# A nanobody against formamidopyrimidine-DNA glycosylase

The target is formamidopyrimidine-DNA glycosylase from Bacillota, an enzyme that removes oxidized bases from DNA. The site spans a helical surface and neighboring loops near its C-terminus.

Target sequence: MPELPEVETIKNNLQEILPLRIKELEIRREDILRCRDYALEELTGQIIEEASRRGKYLILAVDNGLFLVFHLGMSGRLYIQEEETTVLEPHVHVIIHLDKRLKLLYQDARRFGGLWLLKDTQCFFSRLGKEPLSEEFCPRYLEQVLQGRQTAIKNLLLNQNLISGIGNIYADEALFMAGIRPDRQAASLSVREIEGLCCGIKEVLAKSIKYRGTTFRDYRDGKRQPGEFQNHLQVYGRFNQACPNCGQPLKRSRIGGRSSHYCEKCQQ

Starting nanobody: DVQLQESGGGLVQAGGSLRLSCAASGSTIRPFSMGWWRQAPGKEREFVARIDYAGNTVLADSVKGRFTISIDSAENTLALQMNRLKPEDTAVYYCFAQSVDYYWGQGTQVTVSS

This is the structural model for those sequences.
């Protein structure tokens, strides 16, 4: 499932080839279109100027002030092909025909993601939490959002309204680095634990972006290449393997209906 | 780049004490966790102790009550105080530091004579 590093990687791939003029936008499955603030015809002949990211959303800014916003859900892919490539893989739902003999394809077998055609992004993103790689995401902010909350810390890290872009993989990795059990009540974290968690989140996400994200099965970047961060995971998916700190076999449990990986000796 | 420099190893009689130090330097001054593993001749490496960013410590059962791990924040150094040393504590002691990668020192020899 794409999280912040995977979406950032795709954004970086697209930024390398922009700007590009839109020749035609083809919607092959209408339910993938989650919002339509404007008619598709308003995009023809316009230029995609910039790619950006907010949480797990990829944003394409058009020169007439319009936006295309993608979310990849669990199985979505967004990648560049040459127009000469005529073979379509299953579950390609959107094709954007571009100049320079390029096309941008949105593929999503489960259709948990989608496309939003927006005139304005401020209202759309108004409920998203802070960007974890921004300066506004800091120990003081994290302390404020955790105060008085009885829920498990992992559930709060996954809450996109509090912190945008963190999912199952990077929550487990950050909690391990900070020495915090995923089922700890959020209000129970000490000031030092909050500092360590904040730093751990930033370092794990930054390192994963450097390695183009994590691929287990479905994720591919904008060039259809797998990520490499799976080779650097310390706990995620490593049930019964040795903890890199202390050698204890790693544990797996369910928290909020999700598998969580941790070291019972190193995380408290 | 985190660079680890160990010191304080040596020869000591059983029942004696030693204090190992590990200085961390480089682009990351504060690792998320630091600690020690050891390897005796002909034996597997074994965990000794670690301390995390919040100050929480974990010690191996074989050293609980005898060893204490700490960080000197003023000098940014990891310390392992080893008391009531036994011949079976004889090993090369390796410092480690955790960030998104793991960093290891070169090791320092501790020899406990009977």
């Amino acid at each position: 499932m794409p999280e912040l590093p995977e979406v950032e990687t795709i954004k970086n791939n697209l930024q390398e080839i922009l700007p590009l003029r839109i020749k035609e936008l083809e919607i092959r499955r209408e339910d993938i279109l989650r919002c339509r603030d404007y008619a598709l015809e308003e995009l023809t002949g316009q230029i995609i100027e910039e790619a950006s990211r907010r949480g797990k959303y990829l944003i394409l800014a058009v020169d007439n002030g319009l936006f295309l916003v993608f979310h990849l859900g669990m199985s979505g892919r967004l990648y560049i092909q040459e127009e000469e490539t005529t073979v379509l893989e299953p579950h390609v739902h959107v094709i954007i025909h571009l100049d320079k003999r390029l096309k941008l394809l949105y593929q999503d077998a489960r259709r948990f993601g989608g496309l939003w055609l927006l005139k304005d992004t401020q209202c759309f993103f108004s409920r998203l939490g802070k960007e974890p790689l921004s300066e506004e995401f800091c120990p003081r902010y994290l302390e404020q959002v955790l105060q008085g909350r009885q829920t498990a810390i992992k559930n709060l890290l996954l809450n996109q309204n509090l912190i945008s872009g963190i999912g199952n993989i990077y929550a487990d990795e950050a909690l391990f680095m900070a020495g915090i059990r995923p089922d700890r009540q959020a209000a129970s974290l000490s000031v030092r634990e909050i500092e360590g968690l904040c730093c751990g989140i930033k370092e794990v996400l930054a390192k994963s972006i450097k390695y183009r994200g994590t691929t287990f099965r479905d994720y591919r970047d904008g060039k259809r290449q797998p990520g490499e961060f799976q080779n650097h995971l310390q706990v995620y998916g490593r049930f019964n393997q040795a903890c890199p700190n202390c050698g204890q076999p790693l544990k797996r449990s369910r928290i909020g209906g999700r598998s969580s990986h941790y070291c019972e000796k190193c995380q408290q | 780049d985190v660079q680890l420099q160990e010191s304080g190893g040596g020869l000591v009689q059983a029942g004696g004490s030693l204090r190992l130090s590990c200085a961390a330097s480089g682009s990351t001054i504060r690792p998320f966790s630091m600690g020690w593993w050891r390897q005796a001749p002909g034996k597997e490496r074994e965990f000794v102790a670690r301390i995390d960013y919040a100050g929480n410590t974990v010690l191996a059962d074989s050293v609980k009550g005898r060893f204490t791990i700490s960080i000197d924040s003023a000098e940014n150094t990891l310390a392992l105080q080893m008391n009531r040393l036994k011949p079976e504590d004889t090993a090369v002691y390796y410092c480690f530091a955790q960030s998104v990668d793991y960093y290891w020192g070169q090791g320092t020899q501790v020899t406990v004579s009977s």

Residues are numbered sequentially along each chain, not by an antibody scheme. Each trial makes one swap in the template, the best nanobody so far. All structures and binding changes here are computed, not measured.

## CDR1 and CDR3

True or false: would Phe32→Ile favor predicted binding? False; it is strongly disfavored. This CDR1 ring lies against target Met177, Cys199, Gly200 and Glu203. The variant has no reliable pose, but branched isoleucine may cover that patch poorly.

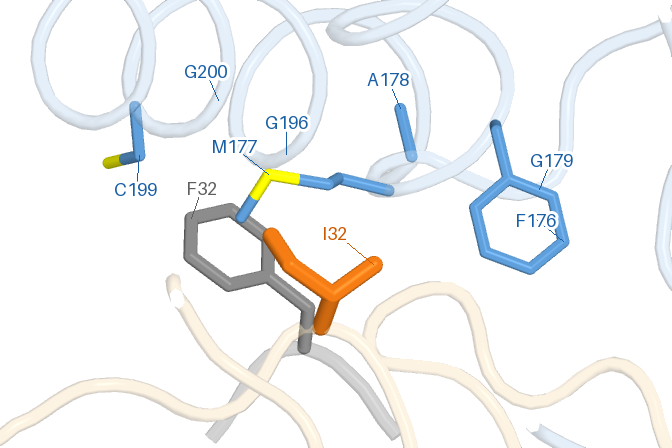
Phe32→Ile overlaid on the template's pose near target Met177, Cys199 and Gly200, with the old side chain gray, the new one orange and target residues blue. Throughout, dashed lines are the polar contacts of just the one model drawn; some don't hold up in repeat predictions, and the text doesn't count them.

Is modelled binding tighter or looser after Ser33→Leu? Much looser. This CDR1 serine only grazes target Asn245, and the variant cannot be placed with confidence. So slight a contact does not explain the loss, though leucine may need more room than there is.

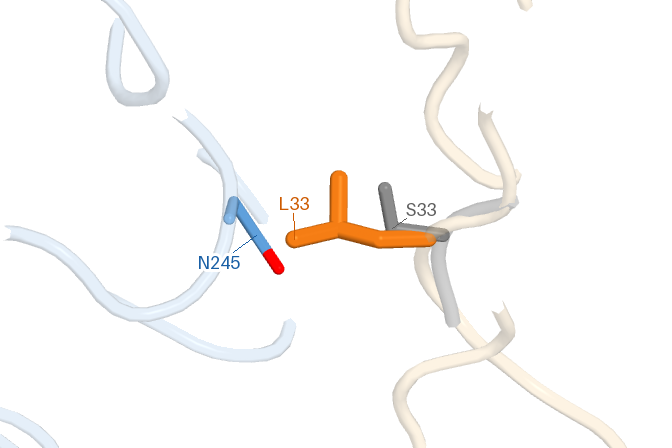
Ser33→Leu overlaid on the template's pose beside target Asn245.

What's the predicted verdict on Asp101→Ile? Unfavorable: far weaker binding. The CDR3 aspartate forms a salt bridge with target Lys207. Isoleucine offers neither charge nor hydrogen bonding, which may be why no dependable pose emerges.

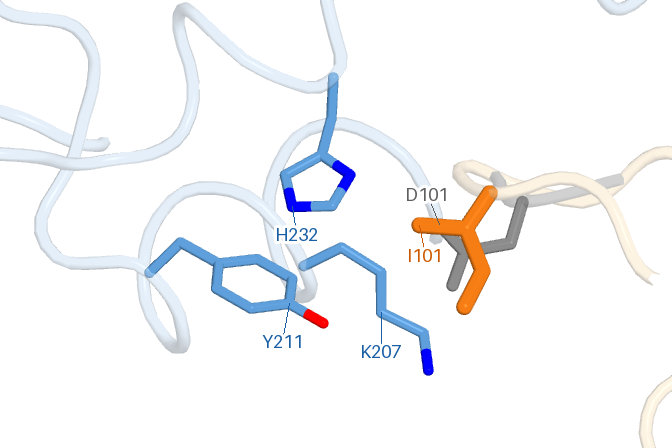
Asp101→Ile with target Lys207, Tyr211 and His232.

Does Ser99→Arg damage computed binding? It does, severely. This CDR3 serine hydrogen-bonds through its backbone to target Gln234. The variant's placement is uncertain; a long, charged side chain could crowd the loop out of position.

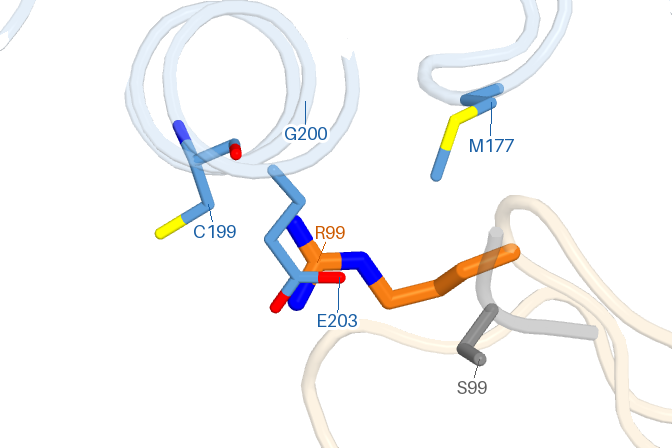
Ser99→Arg overlaid on the template's pose near target Met177, Cys199 and Glu203.

Is it true that Phe32→Leu would favor predicted binding? No; it is strongly disfavored, with no trustworthy pose. Leucine, like isoleucine, is hydrophobic, so the patch around target Met177 and Gly200 seems to need more than that, probably a broad, flat ring.

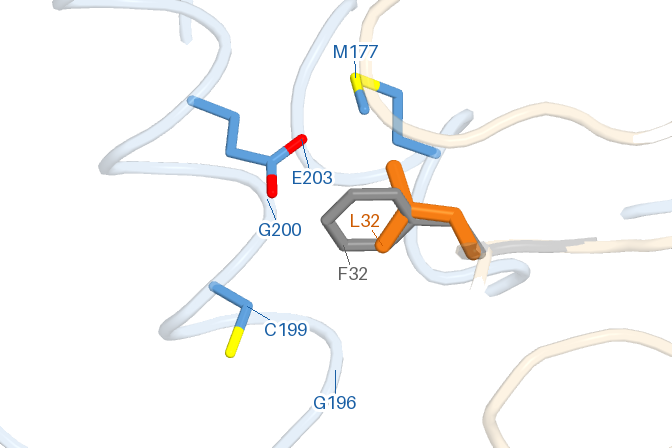
Phe32→Leu overlaid on the template's pose near target Met177, Gly200 and Glu203.

## CDR2 and the CDR3 tip

Tighter or looser after Arg50→Phe? Looser, the prediction says. The CDR2 arginine rests on target Cys266 and hydrogen-bonds to its backbone. Phenylalanine's side chain cannot make that bond, a possible cause, although the variant's pose is unresolved.

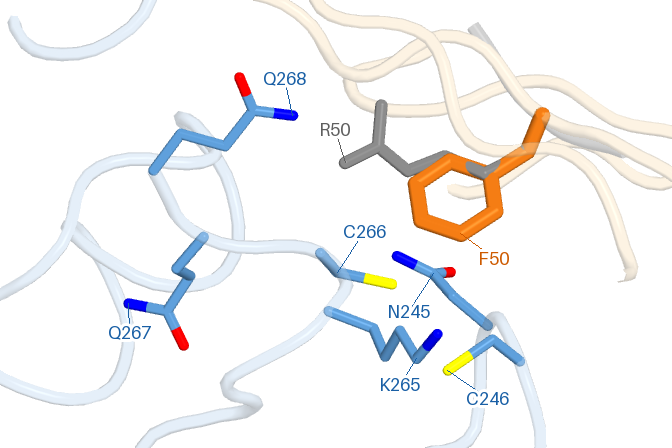
Arg50→Phe overlaid on the template's pose near target Asn245, Lys265 and Cys266.

What's the modelled verdict on Asp101→Glu? Favorable: stronger binding. Aspartate's salt bridge to target Lys207 gives way to packing against that lysine and a hydrogen bond to target His232. Given the isoleucine result, a carboxylate with longer reach appears to suit this spot. Glu101 joins the template.

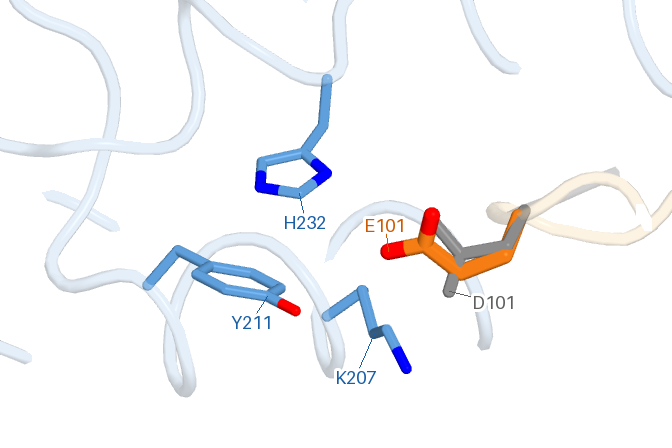
Asp101→Glu with target Lys207, Tyr211 and His232.

With Glu101 in place, does Ser99→Arg harm predicted binding? It does, severely again. The template has the serine's backbone bond to target Gln234, while the variant finds no settled pose. Arginine seems a poor fit with either acid at binder position 101.

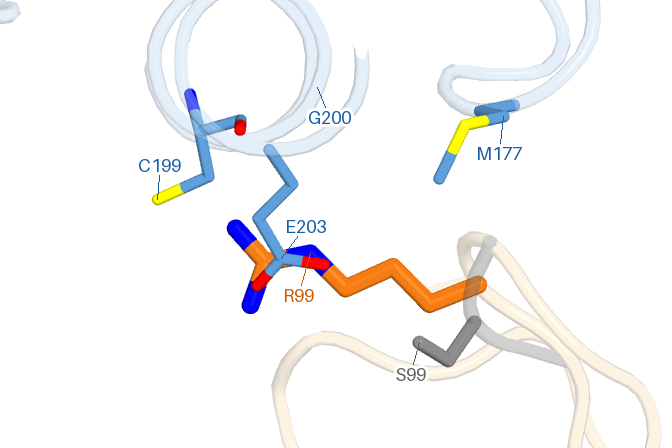
Ser99→Arg overlaid on the template's pose near target Met177, Gly200 and Glu203.

True or false: would Tyr53→Thr favor computed binding? False; binding falls sharply. The CDR2 tyrosine lies on target Glu195 and Gly196, where glycine's lack of a side chain leaves room for a ring. Threonine is probably too short to cover that surface, though its placement is unreliable.

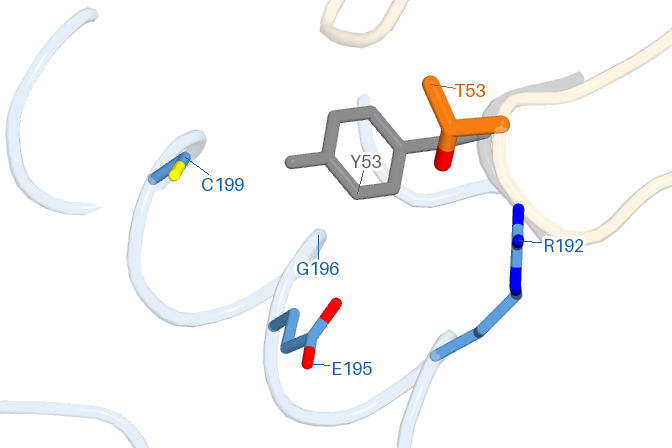
Tyr53→Thr overlaid on the template's pose near target Arg192, Glu195 and Gly196.

## CDR3 between helix and loop

Is predicted binding tighter or looser with Tyr102→Trp? Much looser, with no convincing pose. Tyrosine sits against target Gln234, Pro244 and Asn245 and hydrogen-bonds to the last. Tryptophan is bulkier and lacks the hydroxyl; either difference could matter.

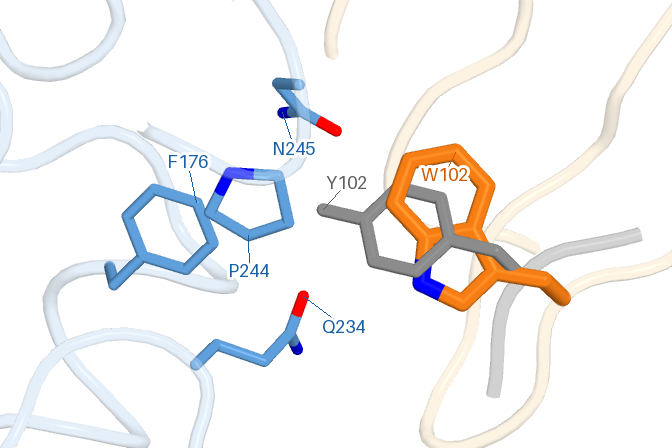
Tyr102→Trp with target Gln234, Pro244 and Asn245.

How does the prediction judge Gln98→Asn? Very favorably: much stronger binding. The shorter amide keeps both hydrogen bonds, to target Gln234 and Asn245, and adds packing on target Met177.

Elsewhere, binder Tyr53 gains packing and a hydrogen bond with target Ala178, and binder Glu101 gains a salt bridge to target Lys210. Binder Trp37 loses its hold on target Asn245, and binder Arg50 its bond to target Cys266. The shorter side chain may let the nanobody settle closer to the helices. Asn98 is carried forward.

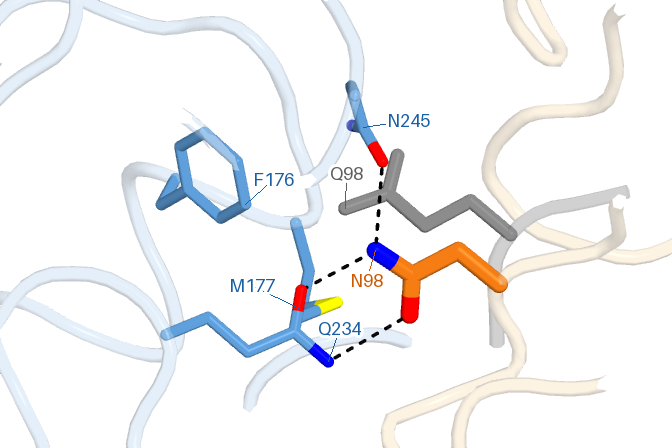
Gln98→Asn with target Met177, Gln234 and Asn245.

Does Val100→Thr damage modelled binding? It does, greatly. Valine nestles among target Met177, Glu203, Val204, Lys207 and Phe229. Threonine keeps the backbone bond to target Gln234 and adds a hydrogen bond to Lys207, but loses the hydrophobic Met177, Val204 and Phe229 contacts. The recent gains at target Ala178 and Lys210 also vanish, while binder Trp37 and Arg50 recover their bonds. The two side chains are similar in shape, so the pocket probably needs a nonpolar occupant.

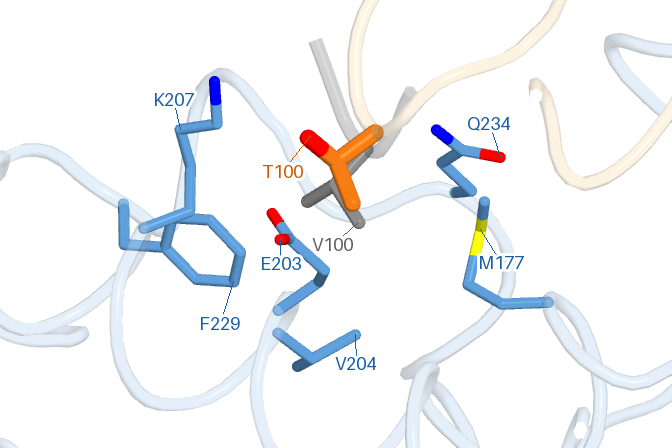
Val100→Thr with target Met177, Val204, Lys207 and Phe229.

## The CDR2 face

Is it true that Ala54→Leu would favor predicted binding? It is. Alanine touches only target Arg192. Leucine packs on both Arg192 and Glu193, and its backbone hydrogen-bonds to the arginine. Charged side chains have hydrocarbon stems that leucine can lie against, which may outweigh the loss of a salt bridge between binder Glu101 and target Lys207. Leu54 enters the template.

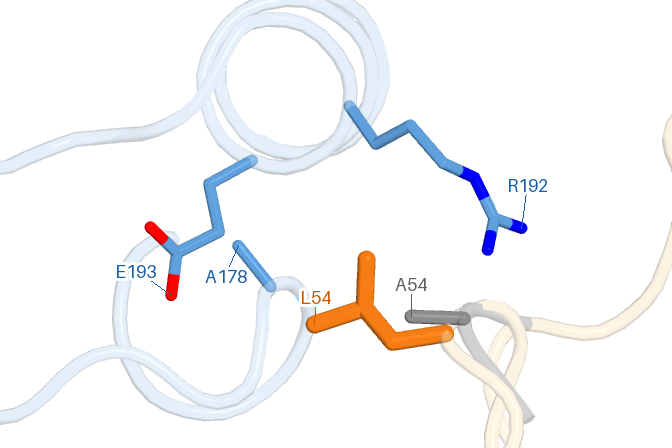
Ala54→Leu with target Ala178, Arg192 and Glu193.

Tighter or looser computed binding after Tyr53→Met? Looser. Tyrosine now packs on target Ala178 and Gly196 and hydrogen-bonds to the Ala178 backbone. Methionine keeps only the position's backbone bond to target Arg192, and binder Leu54 slips off target Glu193. Binder Glu101 regains its salt bridge to target Lys207, but a flexible chain appears not to replace the ring and hydroxyl.

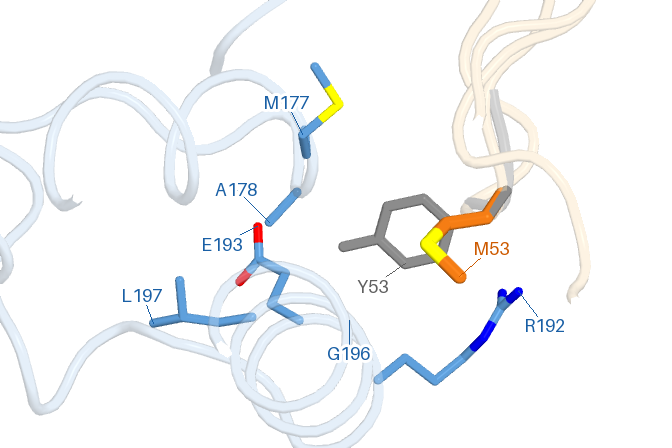
Tyr53→Met with target Ala178, Arg192 and Gly196.

What's the predicted verdict on Val58→Glu? Indifferent: no real change. Glutamate preserves valine's packing on target Lys265 and adds a salt bridge, while binder Arg50 gains a bond to that lysine's backbone. The cost of pulling charges from water may cancel the benefit. The template keeps valine.

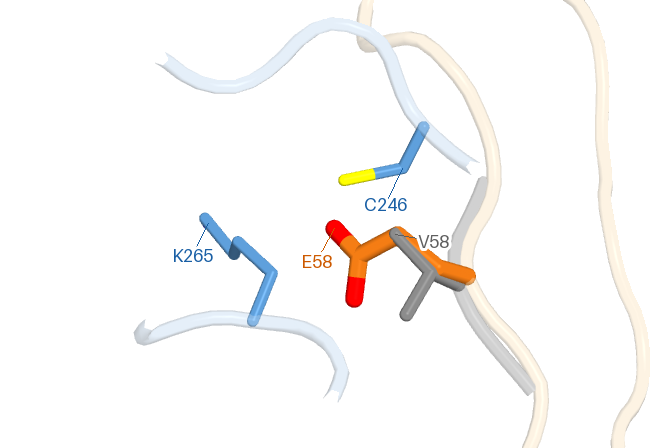
Val58→Glu with target Cys246 and Lys265.

Does Tyr53→Ser hurt expected binding? It does, badly. Serine retains the backbone bond to target Arg192 but loses the contacts with target Ala178 and Gly196. Binder Leu54 also loses its bond to Arg192, although Glu101 again pairs with target Lys207. As with threonine, a hydroxyl without the ring's reach seems insufficient, and methionine's milder loss suggests that size helps.

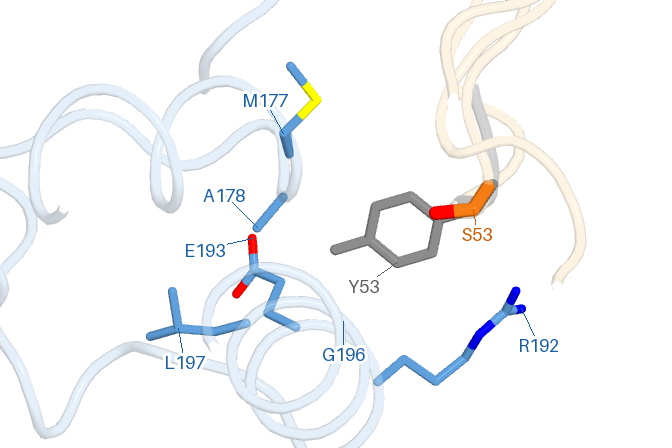
Tyr53→Ser with target Ala178, Arg192 and Gly196.

## The whole interface

The best design carries Ala54→Leu + Gln98→Asn + Asp101→Glu. It has a confidently modelled interface and is predicted to bind far better than the starting nanobody.

Final nanobody: DVQLQESGGGLVQAGGSLRLSCAASGSTIRPFSMGWWRQAPGKEREFVARIDYLGNTVLADSVKGRFTISIDSAENTLALQMNRLKPEDTAVYYCFANSVEYYWGQGTQVTVSS

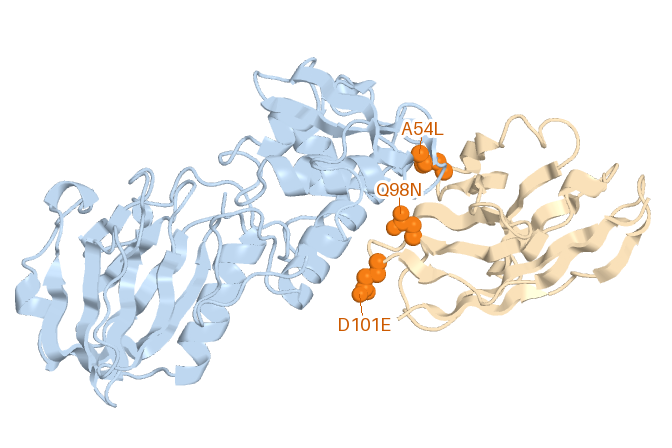
The final complex, with the target pale blue, the binder pale orange and the side chains that differ from the start as orange spheres.

Against the target's helices, the predictions favor aromatic rings at binder positions 32 and 53, nonpolar valine at 100 in the pocket by target Met177, Val204 and Phe229, and leucine at 54 along target Arg192 and Glu193. They prefer glutamate at binder position 101, which ends up among target Lys207, Lys210 and Tyr211.

Toward the target's loops, they favor a short amide at binder position 98, linking target Gln234 and Asn245. They also favor keeping binder Tyr102 by target Pro244 and binder Arg50 by target Cys266.

On the binder, they argue against giving up the rings at 32 and 53, putting large side chains at 33 and 99, enlarging the ring at 102, making 100 polar, or making 50 or 101 hydrophobic. An extra salt bridge from position 58 brings no predicted gain.